Side-chain changes in a minibinder against a gp18 domain protein

The target is the cyanophage baseplate Pam3 plug gp18 domain-containing protein from Erwiniaceae.

Target sequence: MTITEIPLTPDNQLFDISINNIDYKMRIIWRESGWFLDLQNSDGADIIAGIPLVTGADLVAQYAYLQLGFGLWLFSDSSGNTAPGQYDLGYTAHLCIITEAA

Starting minibinder sequence: NNGGPILKPAEAKRAMDELFDRLFAMAQAAKSLRQLNRIERRAEREHAQLDKRITDPDLRRKLKLMLMLLKAYIDQFRAAIRAANGGGDDDDQ

Computed backbone of the complex, before any changes:
Amino acid sequence: MTITEIPLTPDNQLFDISINNIDYKMRIIWRESGWFLDLQNSDGADIIAGIPLVTGADLVAQYAYLQLGFGLWLFSDSSGNTAPGQYDLGYTAHLCIITEAA
Amino acid sequence: NNGGPILKPAEAKRAMDELFDRLFAMAQAAKSLRQLNRIERRAEREHAQLDKRITDPDLRRKLKLMLMLLKAYIDQFRAAIRAANGGGDDDDQ
Repeated sequence: MTITEIPLTPDNQLFDISINNIDYKMRIIWRESGWFLDLQNSDGADIIAGIPLVTGADLVAQYAYLQLGFGLWLFSDSSGNTAPGQYDLGYTAHLCIITEAA
Repeated sequence: NNGGPILKPAEAKRAMDELFDRLFAMAQAAKSLRQLNRIERRAEREHAQLDKRITDPDLRRKLKLMLMLLKAYIDQFRAAIRAANGGGDDDDQ
């Protein structure tokens, strides 16, 4: 099992990322209620839109039918914090990619 | 301190994977909240012991993230047991 931390800042951002040799784009946007993630293909078309960045579960678990081959988890340095505040992303809240090795 | 000799990076990676796989299997098989609580405490102790044998800061960071992931799965297993018991108490026997 491999854990890779995505280096984020508390800013709206769009970036390229390669996972299991497949190119994606990720868009991260602060809205009134929290941070949200769009997972996009390399052409910028949405694969999954509006994933709320929260702790406690694999953020793509309900999308197992897509067979992405990776998990997506948010961890907080603060116990019991389920959603990062506007300035927490990349500082106390850590978005990680989990790839299966067996 | 006395967790054993310092591991080389390849040895550390294998030990980290073996530790996670064993503890995850135990947690997944647990039948009660009491069992999950014991497994979580064991996970904390065994991760702390392995951490003492690792000097590579990137591997130590990954080990910490692996413990956080395992704890998140244990919380999901707790929720599943609570839902199966109608939100009831620990029912291990």

All structures and effects described here come from a computer model's assessment of the interface, and none is measured.

The first design carries M66W, which replaces a methionine in binder helix 3 that rests against target Met1 and Ile3. Predicted affinity falls sharply, and the starting sequence remains the working design. The model cannot place the mutant on the target reliably, perhaps because a rigid indole does not fit where a flexible chain did.

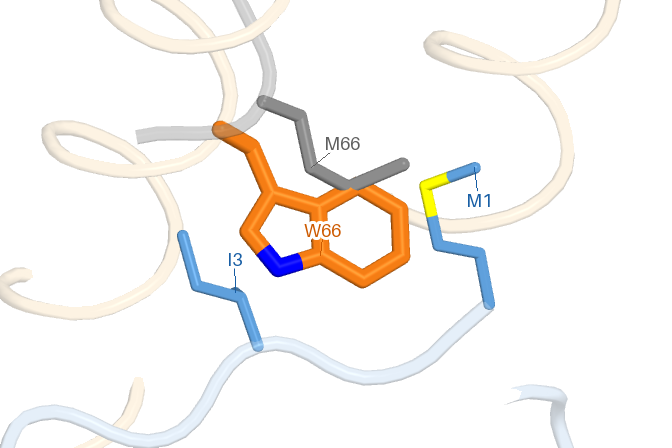
M66W beside target Met1 and Ile3, with the old side chain in gray, the new one in orange and target residues in blue. Dashes in these pictures mark polar contacts in a single prediction; only those that persist from model to model count as bonds in the text.

On the same helix, M68V alters a methionine that lies against target Phe75. This mutation is predicted to weaken binding greatly and is dropped. No dependable bound arrangement emerges, but valine may be too short to reach the ring, and its branched beta carbon is generally unfavorable in helices.

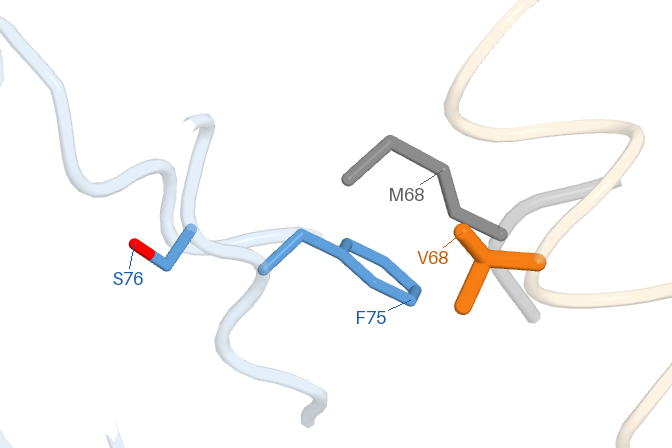
M68V with target Phe75 and Ser76.

Binder Leu69, also in helix 3, sits among target Met1, Trp73, Phe75 and Ile98, and L69I swaps it for its isomer. The result is a far poorer predicted binder, whose position on the target is uncertain. Since the two residues match in size and are both hydrophobic, shape is the likely cause. Leucine stays.

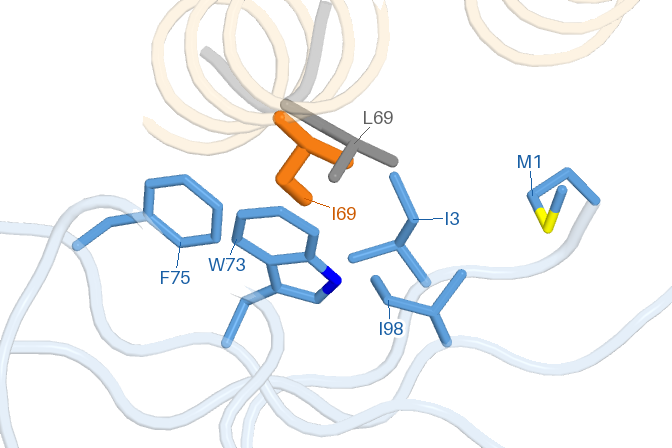
L69I among target Met1, Ile3, Trp73, Phe75 and Ile98.

R61A removes a helix 3 arginine that forms a salt bridge with target Glu5. Predicted affinity is essentially unchanged, and the working design keeps arginine. Ala61 makes no lasting contact, and binder Met66 loses touch with target Ile3. The salt bridge seems to contribute little, as is common when water competes for the charges.

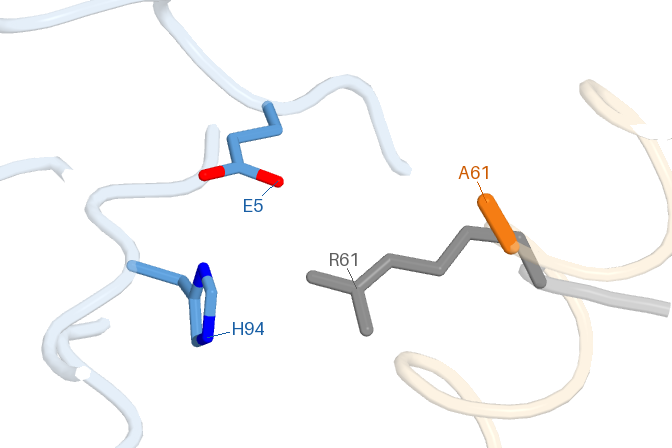
R61A near target Glu5 and His94.

K62E reverses the charge of a helix 3 lysine that only grazes target Ile3. Predicted affinity increases, and this becomes the working design. Glu62 forms a hydrogen bond to the backbone of Ile3. Elsewhere, binder Lys13 gains a hydrogen bond to the backbone of target Met1, and binder Leu69 now meets target Ile3. A carboxylate can accept a bond from a backbone NH, which lysine cannot, and this may seat the target's N-terminal segment more snugly.

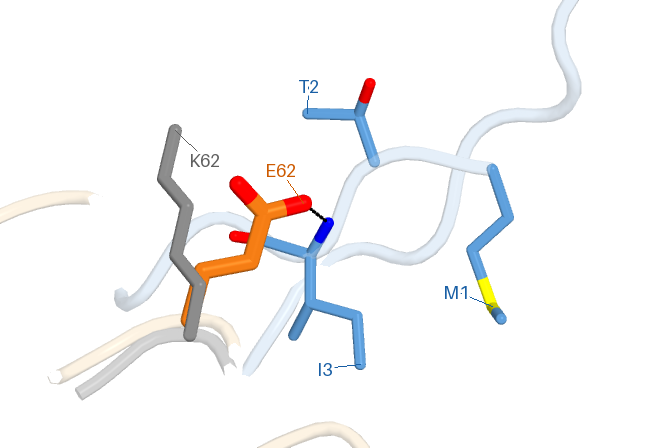
K62E alongside target Met1, Thr2 and Ile3.

With Glu62 in place, L69Y puts an aromatic ring where the binder's leucine touches target Met1, Ile3, Trp73 and Phe75. The mutation is expected neither to help nor to hurt, and is not carried forward. Tyr69 keeps those partners and also reaches target Ile98, so the site appears to have room for a larger residue without rewarding it.

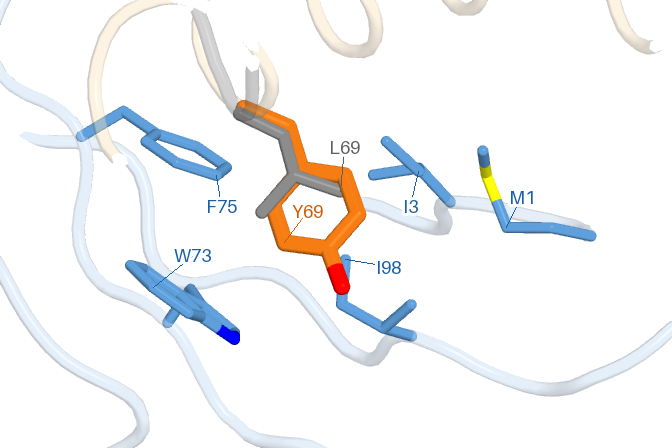
L69Y with target Met1, Ile3, Trp73, Phe75 and Ile98.

In binder helix 1, F20R replaces a phenylalanine that leans on target Met1. Predicted affinity decreases steeply, so Phe20 is retained. Arg20 still lies against Met1 and bonds to its backbone, while binder Lys64 gains a salt bridge with target Asp77. However, binder Lys13 and Glu62 both lose their hydrogen bonds to the target backbone. The new polar contacts probably fail to repay those losses and the cost of putting a charge beside a nonpolar side chain.

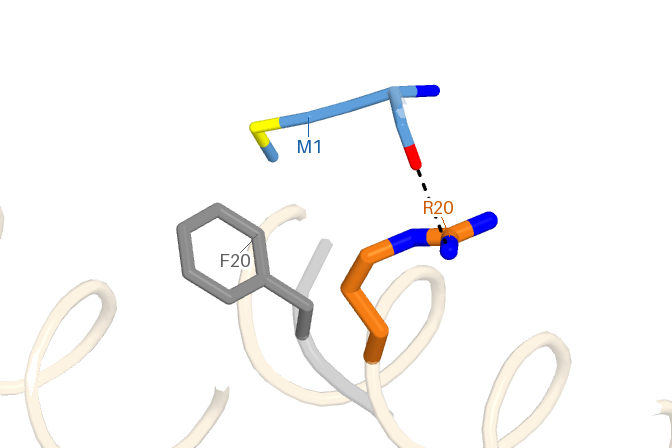
F20R next to target Met1.

L69F sets phenylalanine in place of the binder leucine that contacts target Met1, Ile3, Trp73 and Phe75. This design is a poorer predicted binder and is set aside. Phe69 touches the same target residues as Tyr69 did, including Ile98, so the contacts do not explain why the two rings fare differently.

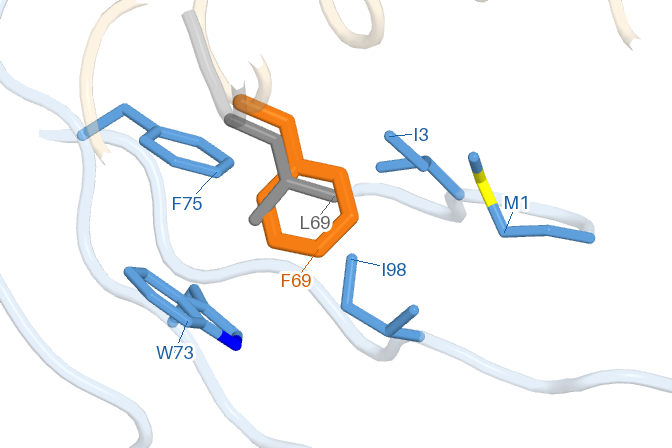
L69F among target Met1, Ile3, Trp73, Phe75 and Ile98.

E62I exchanges the binder glutamate bonded to the backbone of target Ile3 for a hydrophobic residue. Predicted affinity falls, and Glu62 stays. Ile62 makes only glancing contact with Ile3, and binder Leu69 loses its contact with that residue. Isoleucine has no side-chain acceptor, which supports the idea that the hydrogen bond is what makes glutamate useful here.

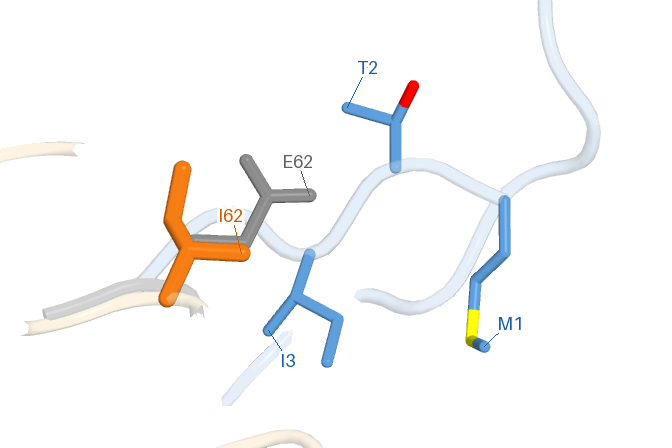
E62I beside target Met1, Thr2 and Ile3.

Farther along helix 3, Q76W replaces a glutamine that forms a hydrogen bond with the backbone of Gly56, in a target loop. The change is expected to hurt badly and is not kept. Despite its size, Trp76 finds no stable contact with the target. The bulky ring presumably cannot take up the position of the slender amide.

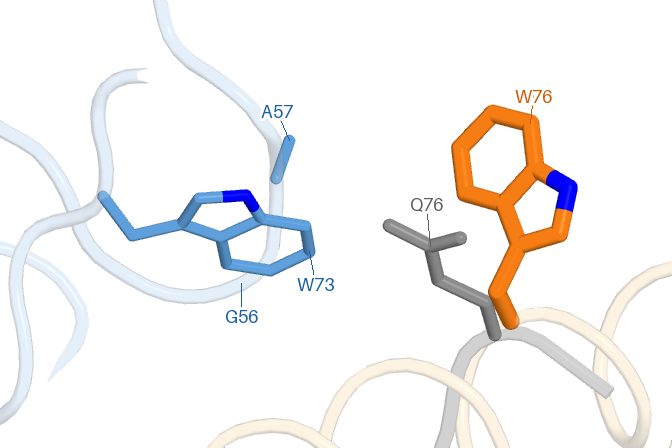
Q76W near target Gly56, Ala57 and Trp73.

L65G strips the side chain from a helix 3 leucine that nestles against the target's strand residues Ile3 and Cys96. Predicted affinity decreases greatly, leaving the working design as it is. The model settles on no trustworthy complex. Glycine probably leaves a hole in the hydrophobic contact, and its flexibility may also loosen the helix.

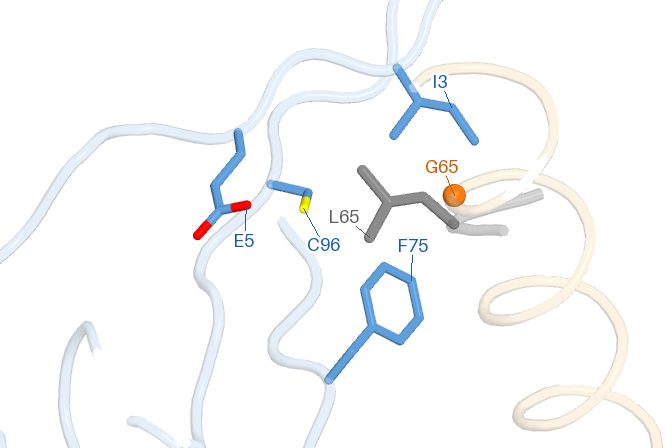
L65G with target Ile3, Glu5, Phe75 and Cys96.

L69A trims the binder leucine lying among target Met1, Ile3, Trp73 and Phe75 to a methyl group. This is predicted to weaken binding severely, and Leu69 is kept. Again the binder cannot be placed with confidence. Alanine suits helices well, so lost hydrophobic packing is a likelier cause than a disturbed helix.

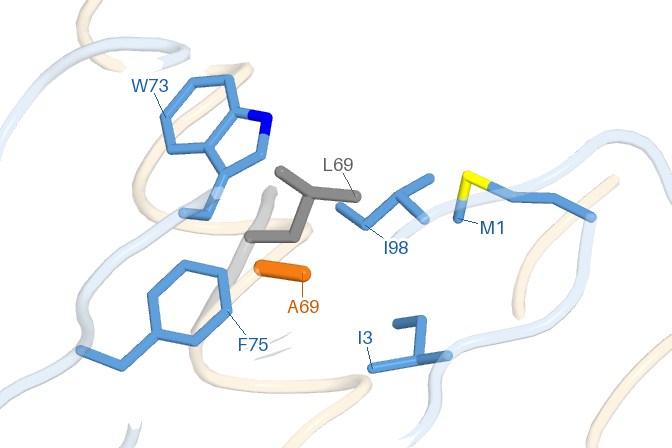
L69A amid target Met1, Ile3, Trp73, Phe75 and Ile98.

M68R introduces a long, charged side chain where the binder's methionine meets target Phe75. Predicted affinity holds about level, and methionine remains in the working design. Arg68 preserves the Phe75 contact and adds a salt bridge to target Asp77. Binder Glu62 gains packing against target Ile3, while the bridge from binder Arg61 to target Glu5 disappears. Arginine's long aliphatic stem can apparently stand in for methionine in a way that valine cannot.

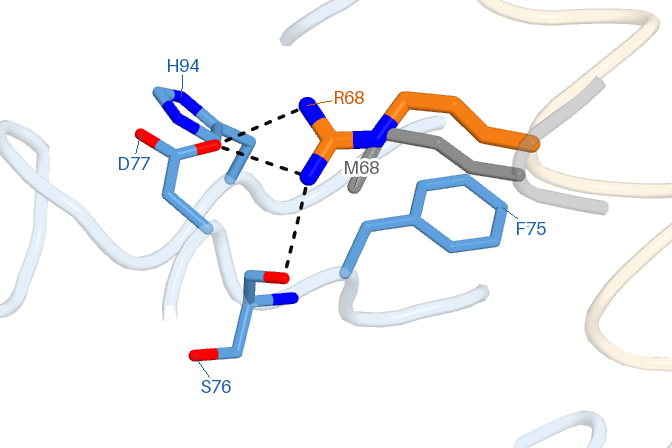
M68R with target Phe75, Ser76, Asp77 and His94.

Q76V puts a small nonpolar residue in place of the binder glutamine that bonds to the backbone of target Gly56. Predicted affinity decreases, and the mutation is discarded. Val76 merely brushes Gly56 and its side chain cannot form a hydrogen bond, suggesting that bulk was not tryptophan's only drawback.

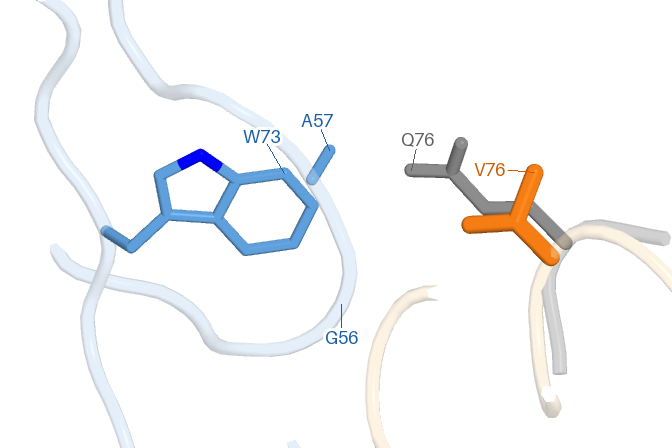
Q76V beside target Gly56, Ala57 and Trp73.

Q76A shortens the same glutamine further, again removing the amide that reaches target Gly56. This too gives a poorer predicted binder than the working design, so Gln76 stays. Ala76 has no persistent contact with the target. Because alanine is unlikely to clash or to strain the helix, the missing hydrogen bond is the simplest explanation.

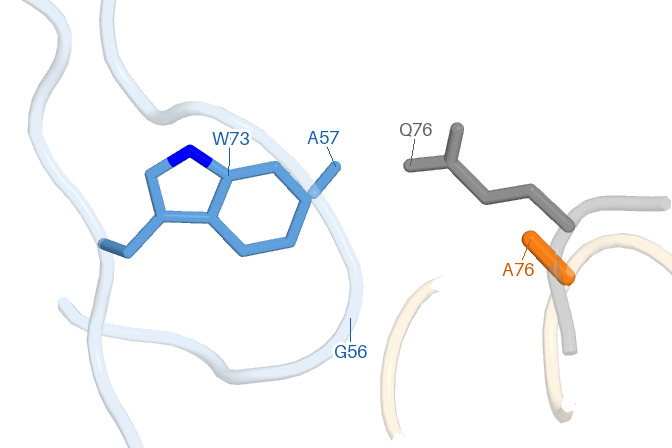
Q76A with target Gly56, Ala57 and Trp73.

L65V substitutes a shorter, beta-branched residue for the binder leucine that touches target Ile3 and Cys96. Predicted affinity falls a long way, and valine is not adopted. Val65 contacts target Ile3 and Phe75 but no longer Cys96. Binder Glu62 packs against target Ile3 but gives up its backbone hydrogen bond, binder Leu69 parts from Ile3, and binder Arg61 loses its salt bridge to target Glu5. A small change at this position seems to shift how the surrounding helix sits.

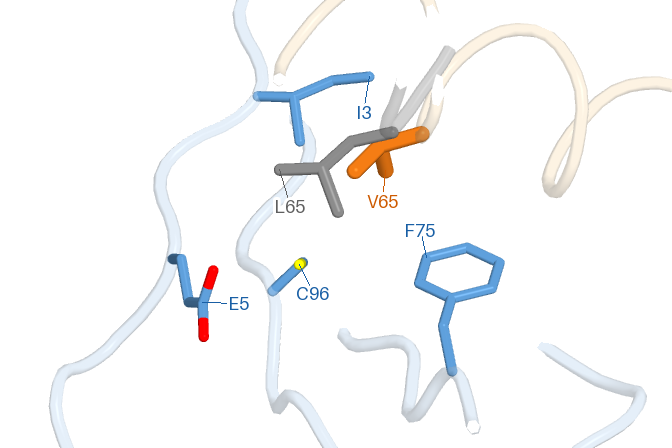
L65V near target Ile3, Glu5, Phe75 and Cys96.

In binder helix 1, D17N converts an aspartate that scarcely reaches target Met1 into its neutral amide. The mutation is predicted to strengthen binding and joins K62E in the working design. Asn17 forms a hydrogen bond to the backbone of Met1, and binder Lys13 gains one to target Thr2. Unlike a charged aspartate, asparagine can donate a hydrogen bond as well as accept one, which may suit this stretch of backbone.

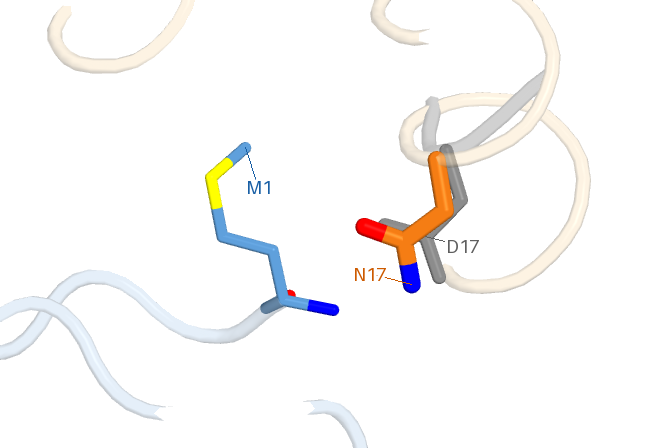
D17N next to target Met1.

L65F enlarges the helix 3 leucine that rests on target Ile3 and Cys96. Predicted affinity rises, and the working design takes up the mutation. Phe65 keeps both partners and extends to target Glu5, Phe75 and His94, while binder Lys64 gains a salt bridge with target Asp77. The broad ring probably covers the target's strands more fully, consistent with the heavy losses predicted for the smaller glycine and valine.

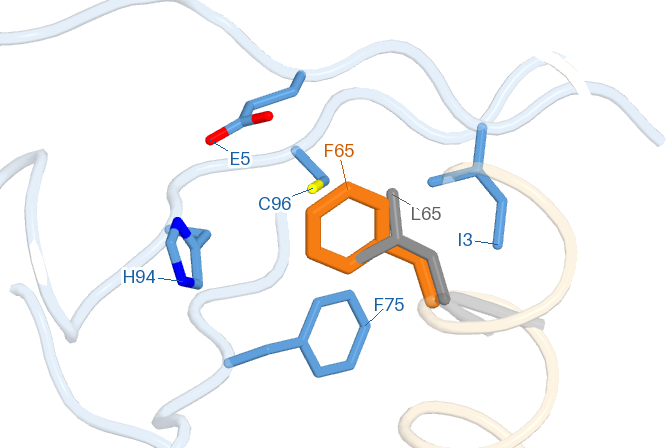
L65F among target Ile3, Glu5, Phe75, His94 and Cys96.

The best design of the series is K62E+D17N+L65F, a far better predicted binder than the starting sequence, with a confidently modelled interface.

Final sequence: NNGGPILKPAEAKRAMNELFDRLFAMAQAAKSLRQLNRIERRAEREHAQLDKRITDPDLRRELKFMLMLLKAYIDQFRAAIRAANGGGDDDDQ

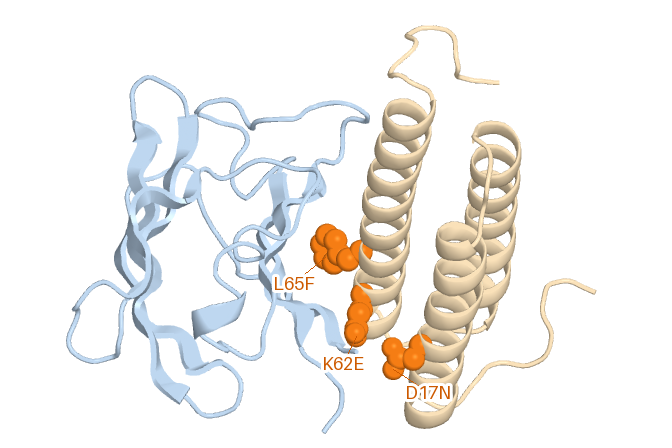
The whole final complex, with the target in pale blue, the binder in pale orange and the side chains changed by D17N, K62E and L65F as orange spheres.

Against this target, the predictions favor a helix that lays hydrophobic side chains across the patch formed by target Met1, Ile3, Trp73, Phe75, Cys96 and Ile98. Binder position 65 does best with phenylalanine. Position 69 suits leucine or tyrosine, but phenylalanine less well. Methionine is preferred to tryptophan at 66, and position 68 appears to need a long, flexible chain, either methionine or arginine. Binder Ala72 and Tyr73 also lie against target Trp73, although their importance is untested.

Around this patch, the predictions favor hydrogen bonds to the target's backbone: binder Asn17 to Met1, Glu62 to Ile3 and Gln76 to Gly56. Binder Lys13 adds bonds to target Met1 and Thr2, and binder Phe20 gives Met1 a nonpolar neighbor. Salt bridges appear to matter less, since removing the one at binder position 61 or adding one at 68 leaves predicted affinity about the same. The changes to avoid in the binder are small or beta-branched residues at 65, 68 and 69, tryptophan at 66, arginine at 20, and nonpolar replacements that give up the backbone hydrogen bonds at 62 and 76.